User: Which surface of the target does this nanobody cover? The target is a DUF1844 domain-containing protein from unclassified Candidatus Omnitrophota, possibly just one domain of it.

Target: MEENIKKKVDEDWKRQVEKEKKEAQERNEKYHTPTFSIFLSSLSMQAMIALGRLENPITKKIEKNLEQARFLIDTLAILKEKTKGNLTKEEEALLDDALFNLRLMYVEEKNK

Starting nanobody: EVQLVESGGGLVQAGGSLRLSCVASGITSSYRVMAWYRQPPGNERDWVATINFELIMYADSVKGRFTVSRDNAKNTLYLQMNSLEPEDTATYYCWDVWRDIWGQGTLVTVSS

Here is the predicted structure of the unmutated complex.
Amino acid sequence: MEENIKKKVDEDWKRQVEKEKKEAQERNEKYHTPTFSIFLSSLSMQAMIALGRLENPITKKIEKNLEQARFLIDTLAILKEKTKGNLTKEEEALLDDALFNLRLMYVEEKNK
Amino acid sequence: EVQLVESGGGLVQAGGSLRLSCVASGITSSYRVMAWYRQPPGNERDWVATINFELIMYADSVKGRFTVSRDNAKNTLYLQMNSLEPEDTATYYCWDVWRDIWGQGTLVTVSS
Repeated sequence: MEENIKKKVDEDWKRQVEKEKKEAQERNEKYHTPTFSIFLSSLSMQAMIALGRLENPITKKIEKNLEQARFLIDTLAILKEKTKGNLTKEEEALLDDALFNLRLMYVEEKNK
Repeated sequence: EVQLVESGGGLVQAGGSLRLSCVASGITSSYRVMAWYRQPPGNERDWVATINFELIMYADSVKGRFTVSRDNAKNTLYLQMNSLEPEDTATYYCWDVWRDIWGQGTLVTVSS
């Protein structure tokens, strides 16, 4: 019973996405597909904002929150572990570089 | 040693266009987070745009008029500035966000 519901949801989702791709194509519009690199880049940007390195783009202010920054960095570390063996070389390098630099920034900001 | 050198600034009439370049030299990585900032005469540096791999964000004041691009083979970051206005007059800087390295700046003057 639970397996039949999950299969139905998955099939409905696939049908809906294909419908949206077709509708965008008929309107001569691009269907926007996220990538893992975009996801990682978004998290690293949020961490840099929380570290006070970048302004919050909505408020235009430096809004430092080191607890949130640590949480985001730890989230990236969890992603590295859970994705081990399943990343492209570019994705792996992106994640490794982000973790190294964000951890360095965190320690620098914490020791002020 | 890593250095950033901006170029392409100059005098341009309102409504005109300029393309700024930021060339990175020394030990560089294709996975760097880069930003454009500008400093109007007598004012603090204002954020213009940030590029993190595929994710690009713009300040509201330049959205739709300015475009950031990157040529990794040349280690060059570009800022294409269209529909320039006198309030765009500033010294434009590129910034390696992770290394905290700034270029020397290139002056853009927009006359009416």

Advisor: It covers two helical stretches of the target, around Met45 and Asn101, and the loop carrying Arg53 and Leu54. Numbering is sequential along each chain, without an antibody scheme. Every structure and binding outcome here is predicted, not measured. Each step is compared with the incumbent, the best design so far.

User: In the binder's CDR2, Phe53 rests on target Leu94, and Leu55 on target Ser41, Ser42 and Met45. True or false: Phe53 to Met with Leu55 to Gly weakens predicted binding.

Advisor: True, it becomes far weaker, and no reliable pose emerges. Losing a ring and a whole side chain probably strips away nonpolar packing, though the two effects cannot be separated.

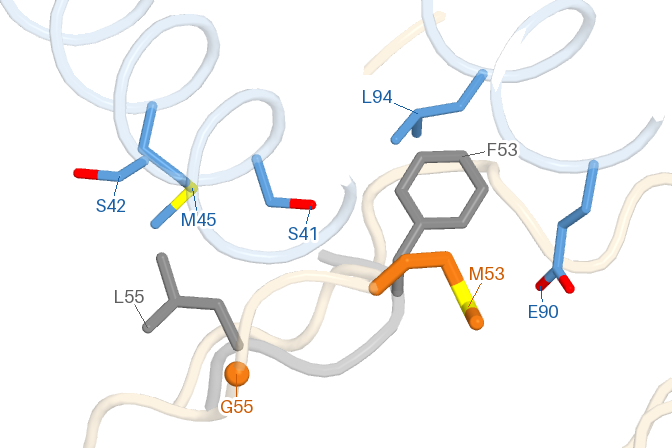
Phe53 to Met and Leu55 to Gly on the earlier pose, with old side chains gray, new ones orange, and target residues including Met45 and Leu94 blue. Here and below, any dashes link polar atoms that lie close in one sampled model; the text counts only contacts that most of the models share.

User: Suppose the binder takes Tyr31 to Phe in CDR1, Met57 to Ile in CDR2 and Trp98 to Arg in CDR3. On the target, Tyr31 touches Glu90 and Ala93, Met57 touches Met45, and Trp98 touches Met48, Asp97, Ala98, Asn101 and Met105. What happens?

Advisor: Predicted binding stays put, so the incumbent remains. Phe31 takes over much of the tryptophan's patch, Ile57 only grazes target Met45, and Arg98 forms a salt bridge with target Glu108. Gains and losses may cancel.

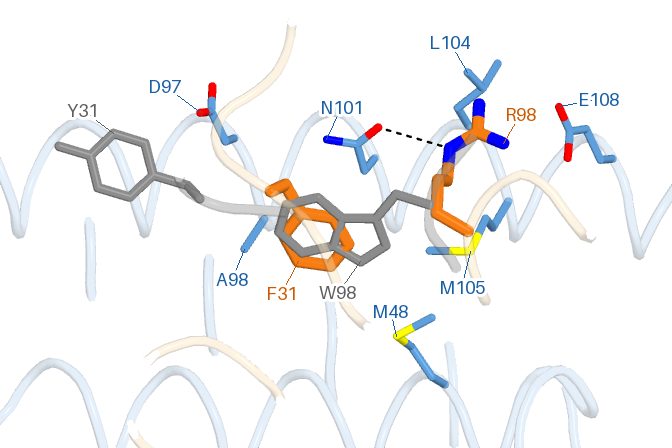
Trp98 to Arg and Tyr31 to Phe, with target Met48, Asn101 and Glu108.

User: Binder Val97, in CDR3, lies against target Arg53 and Leu54, with a backbone hydrogen bond to Arg53. Is Val97 to Tyr bad news alongside Met57 to Ile, over target Met45?

Advisor: Yes, very bad news for predicted binding, with no dependable pose. Ile57 was tolerated in the previous combination, so I suspect tyrosine crowds the target loop, but this step does not isolate it.

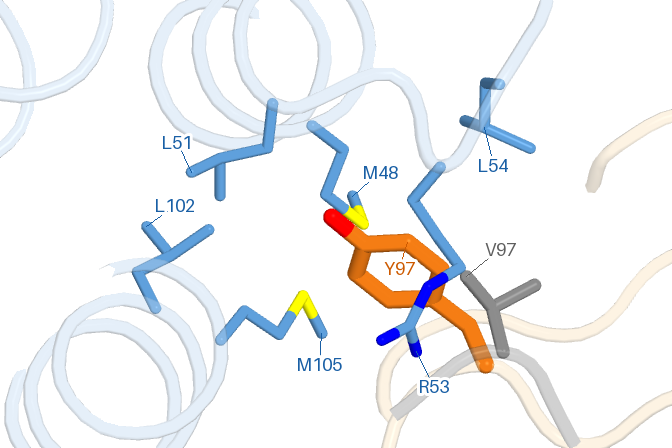
Val97 to Tyr on the earlier pose, with target Met48, Arg53 and Leu54.

User: Does Trp98 to Arg alone, replacing the ring on target Met48 and Met105, make the binder bind better?

Advisor: No, it is predicted to bind worse and finds no convincing pose. The ring's nonpolar cover is probably missed, this time without Phe31 to fill in.

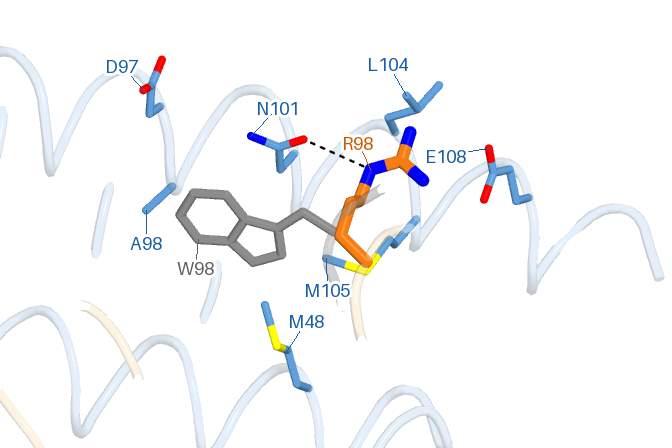
Trp98 to Arg, with target Met48, Met105 and Glu108.

User: Does Val97 to Ala, at the binder's contact with target Arg53 and Leu54, tend to improve or spoil binding?

Advisor: It improves predicted binding and becomes the incumbent. Ala97 keeps the backbone hydrogen bond with less packing, while binder Ser29 gains a hydrogen bond to target Asp97. A smaller side chain may let the binder settle differently, but other contacts are lost and the explanation is uncertain.

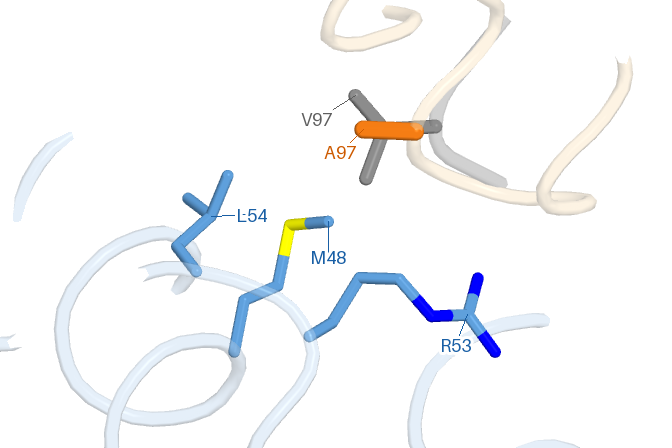
Val97 to Ala, with target Met48, Arg53 and Leu54.

User: Binder Trp98 now touches target Met48, Ala98, Asn101 and Met105, and its backbone bonds to target Arg53. True or false: Trp98 to Arg weakens this incumbent.

Advisor: True, predicted binding becomes far weaker, without a trustworthy pose. Alanine next door apparently cannot make up for the missing ring.

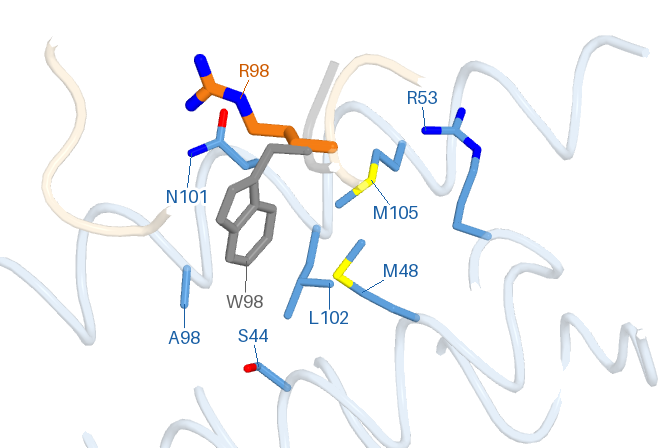
Trp98 to Arg, with target Met48, Arg53 and Met105.

User: Binder Arg32, in CDR1, brushes target Asn101, and Phe53 lies on target Ser37 and Glu90. What happens with Arg32 to Asn and Phe53 to Leu?

Advisor: Predicted binding decreases, and the pose is unresolved. Leucine may cover the surface less well than a flat ring, or Arg32 may help shape its own loop. Either could be responsible.

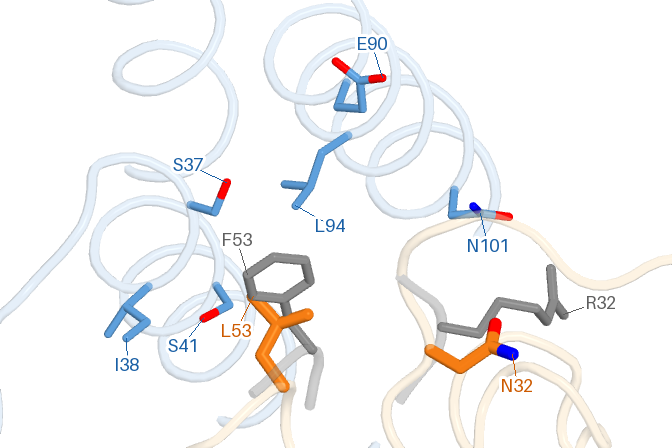
Phe53 to Leu and Arg32 to Asn, with target Ser37, Glu90 and Asn101.

User: Binder Arg99, in CDR3, leans on target Leu104 and forms a salt bridge with target Glu108. Is Arg99 to Met bad news?

Advisor: Yes, the prediction is worse. Met99 makes neither contact and only skims target Arg53. Being neutral, it probably leaves Glu108 short of a positive partner.

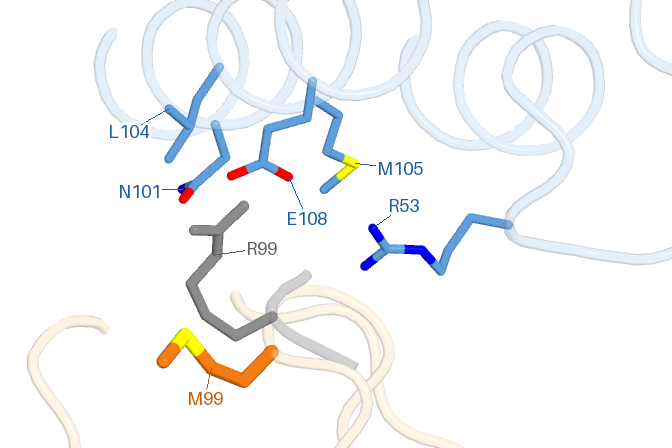
Arg99 to Met, with target Arg53, Leu104 and Glu108.

User: Does the binder do better with Trp98 to Arg plus Asp100 to Ala? The ring still covers target Met48 and Met105, and Asp100, also in CDR3, touches target Arg53.

Advisor: Yes, predicted binding goes up, and both join the incumbent. The pose shifts. Arg98 hydrogen-bonds to target Asn101 and pairs with Glu108, despite nearing the like charge of target Arg53, which Ala100 still touches. Binder Tyr31 moves onto target Met48 and Ala98.

Arg98 alone fared badly on the same incumbent, so Ala100 makes the difference in this pairing, though it is untested alone. Removing the acid may free CDR3 to rearrange.

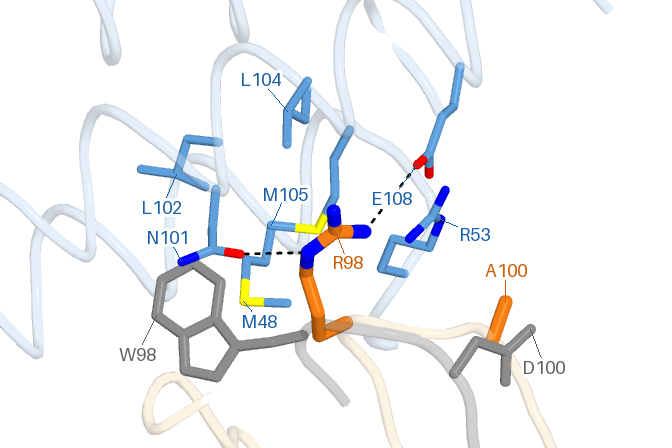
Trp98 to Arg and Asp100 to Ala, with target Arg53, Asn101 and Glu108.

User: Binder Arg98 now engages target Arg53, Asn101, Met105 and Glu108. Does Arg98 to Gln improve or spoil binding?

Advisor: It is predicted to spoil it badly. Gln98 keeps both hydrogen bonds but loses the salt bridge, and binder Tyr31 and Phe53 shed contacts. Pairing with Glu108 seems to matter more than escaping repulsion from Arg53.

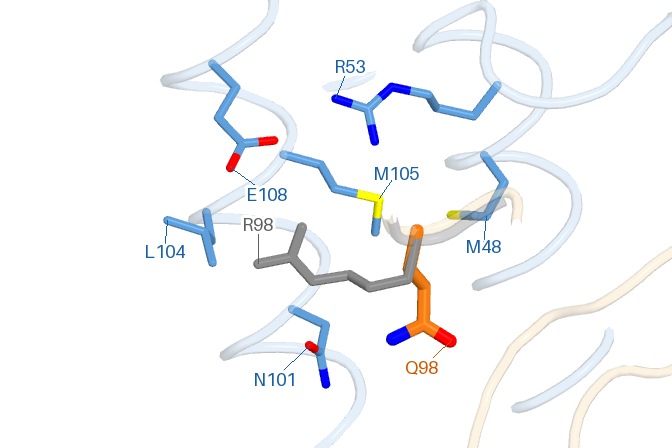
Arg98 to Gln, with target Arg53, Asn101 and Glu108.

User: Binder Leu55 sits on target Ser41, Ser42 and Met45. True or false: Leu55 to Ile weakens binding.

Advisor: False; predicted binding barely shifts, and leucine stays. Ile55 keeps those contacts and adds target Ile38, while binder Asn52 and Phe53 lose some packing. Similar nonpolar bulk seems to serve equally well.

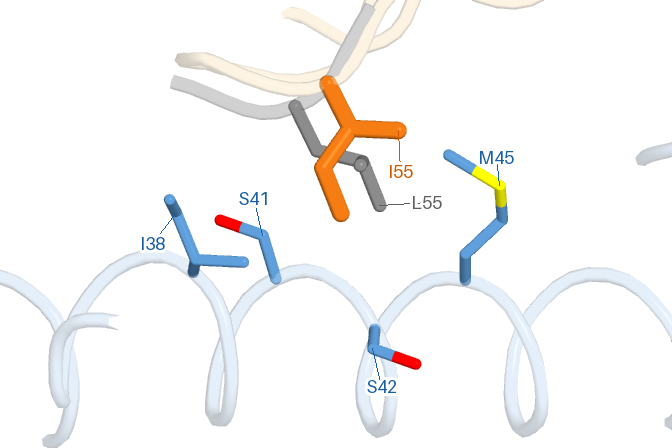
Leu55 to Ile, with target Ile38, Ser41, Ser42 and Met45.

User: What happens with Leu55 to Tyr on that same patch, plus Arg98 to Lys at the binder's link to target Glu108?

Advisor: Predicted binding decreases sharply. Tyr55 touches the same residues as leucine. Lys98 keeps the hydrogen bonds but makes no salt bridge despite its charge. Arginine's longer reach may be needed, although tyrosine could share the blame.

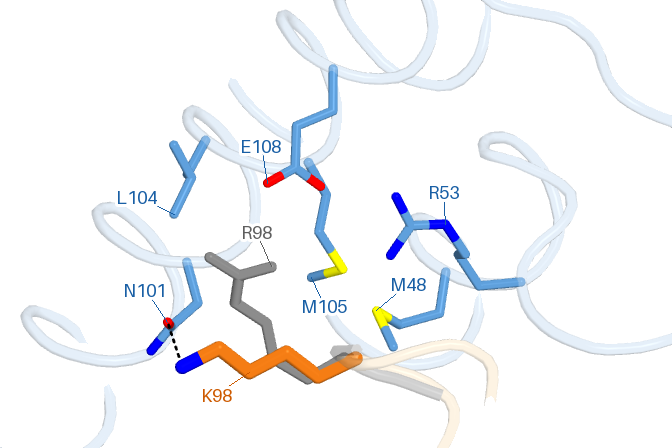
Arg98 to Lys, with target Asn101, Met105 and Glu108.

User: Binder Ser30, in CDR1, hydrogen-bonds to target Asp97, and Thr50, in CDR2, touches target Met45 and Leu54. Is Ser30 to Asn with Thr50 to Ile bad news?

Advisor: No, neither good nor bad in the prediction, and neither is kept. Asn30 hardly reaches Asp97, while Ile50 keeps both of threonine's partners. The hydrogen bond may be dispensable, or a greasier position 50 may offset its loss.

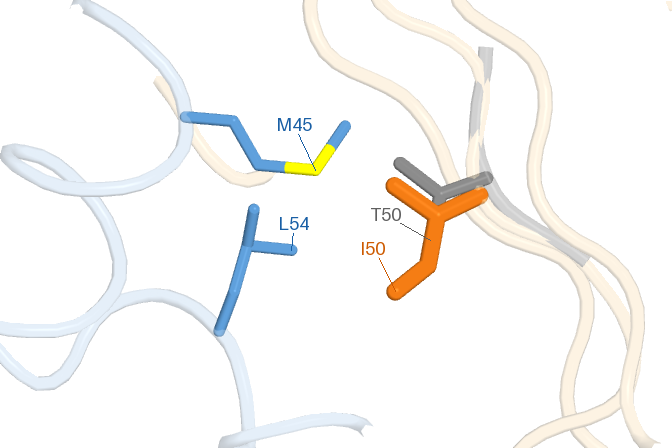
Thr50 to Ile, with target Met45 and Leu54.

User: Do Tyr31 to Arg, Phe53 to Gly and Ala97 to Pro together help the binder? On the target, Tyr31 spans Met48, Asp97, Ala98, Asn101 and Met105; Phe53 meets Ser37, Glu90 and Leu94; and Ala97 meets Arg53 and Leu54.

Advisor: No, it is predicted to bind worse. Arg31 forms a salt bridge with target Asp97 but leaves the methionines, and Gly53 has no lasting contact. Pro97 keeps the backbone bond and adds target Met48. Losing two rings plausibly outweighs these gains.

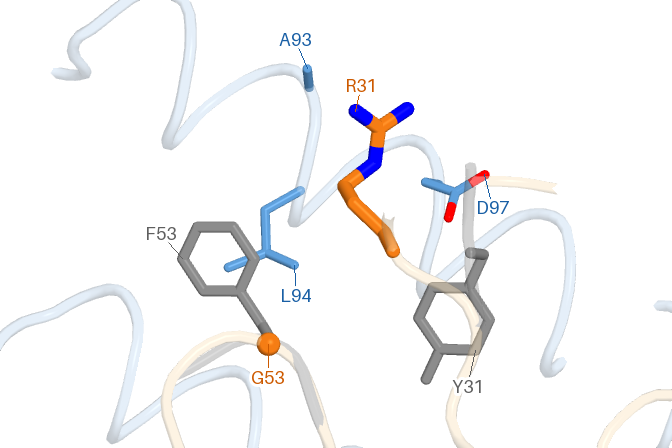
Tyr31 to Arg and Phe53 to Gly, the old binder laid onto the new pose, with target Ala93, Leu94 and Asp97.

User: Binder Val33, in CDR1, touches target Met48 and Leu54, while Arg98 pairs with target Glu108. Does Val33 to Glu with Arg98 to Tyr improve or spoil binding?

Advisor: It spoils predicted binding. Glu33 gains a hydrogen bond to target Ser44 but puts a charge beside nonpolar residues. Tyr98 loses the salt bridge and contacts target Met48, which binder Tyr31 leaves. Both replacements may contribute.

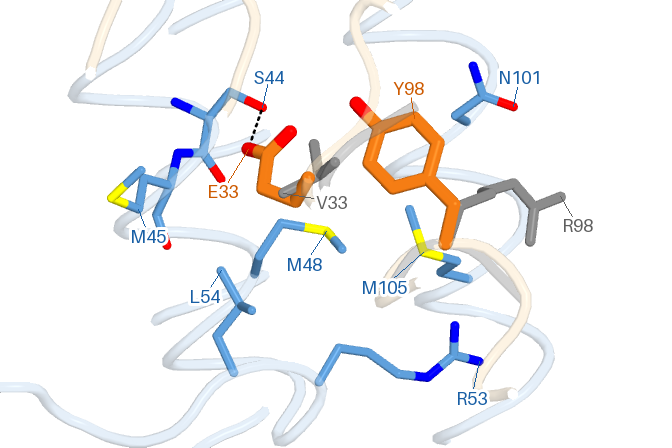
Arg98 to Tyr and Val33 to Glu, with target Ser44, Met48 and Leu54.

User: Binder Ser30 bonds to target Asp97, Tyr31 covers the patch around target Met48 and Met105, and Met57 touches target Met45. True or false: Ser30 to Arg, Tyr31 to Phe and Met57 to Ile together weaken binding.

Advisor: False, predicted binding becomes stronger, and all three enter the incumbent. Arg30 scarcely touches Asp97, Phe31 trades that residue for target Leu102, and Ile57 adds target Pro57. Better nonpolar packing is a plausible reason, but no single replacement can take the credit.

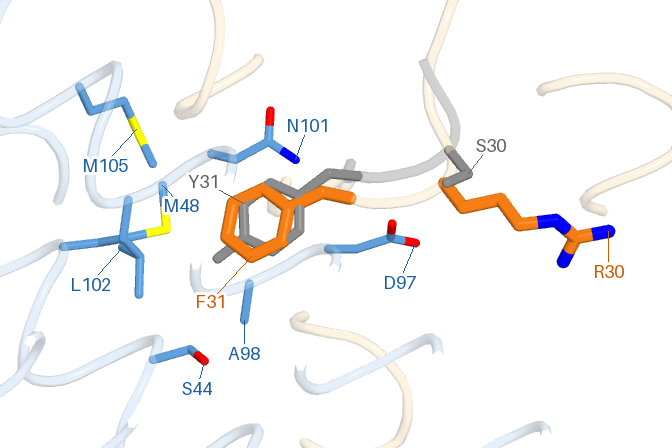
Tyr31 to Phe and Ser30 to Arg, with target Met48, Asp97, Leu102 and Met105.

User: Binder Ala97 still touches target Arg53 and Leu54. What happens with Ala97 to Val?

Advisor: Predicted binding stays put, so alanine remains. Val97 keeps the backbone bond and adds target Met48, while binder Val33 loses target Leu54. Alanine's earlier advantage seems to depend on its surroundings.

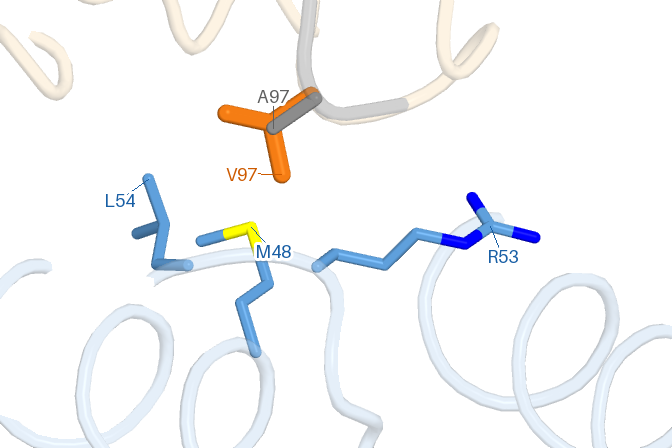
Ala97 to Val, with target Met48, Arg53 and Leu54.

User: Which design is best overall?

Advisor: The one carrying Ser30 to Arg, Tyr31 to Phe, Met57 to Ile, Val97 to Ala, Trp98 to Arg and Asp100 to Ala. It is predicted to bind far better than the start, with moderate confidence in its interface.

Final nanobody: EVQLVESGGGLVQAGGSLRLSCVASGITSRFRVMAWYRQPPGNERDWVATINFELIIYADSVKGRFTVSRDNAKNTLYLQMNSLEPEDTATYYCWDARRAIWGQGTLVTVSS

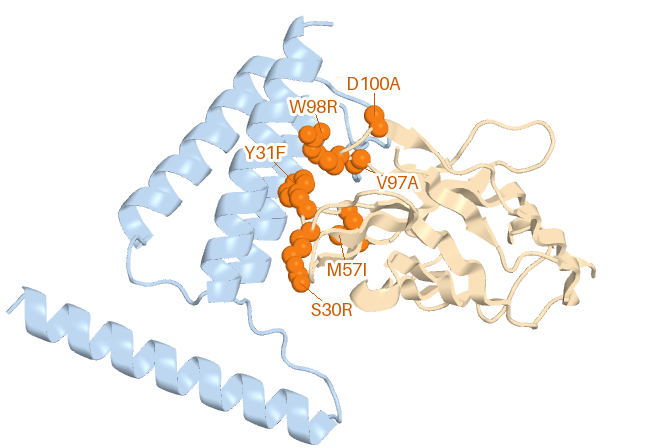
The final complex, with the target pale blue, the binder pale orange, and side chains that differ from the start as orange spheres.

User: What does this target want from a binder?

Advisor: The predictions favor a ring at binder position 31 over target Met48, Leu102 and Met105, supported by a nonpolar Val33. In CDR2 they favor Phe53 near target Leu94, and medium-sized nonpolar side chains at 55 and 57 over target Met45. Much of that evidence comes from combined replacements.

In CDR3 they favor alanine or valine at 97, with the backbone bonding to target Arg53, and an arginine that reaches target Glu108. Arg98 serves best here, accompanied by Ala100.

They argue against installing Arg98 alone, or swapping out an arginine that already pairs with Glu108. Combinations with glycine at binder positions 53 or 55, a bulky ring at 97, or a charge at 31 or 33 also fare poorly in the predictions.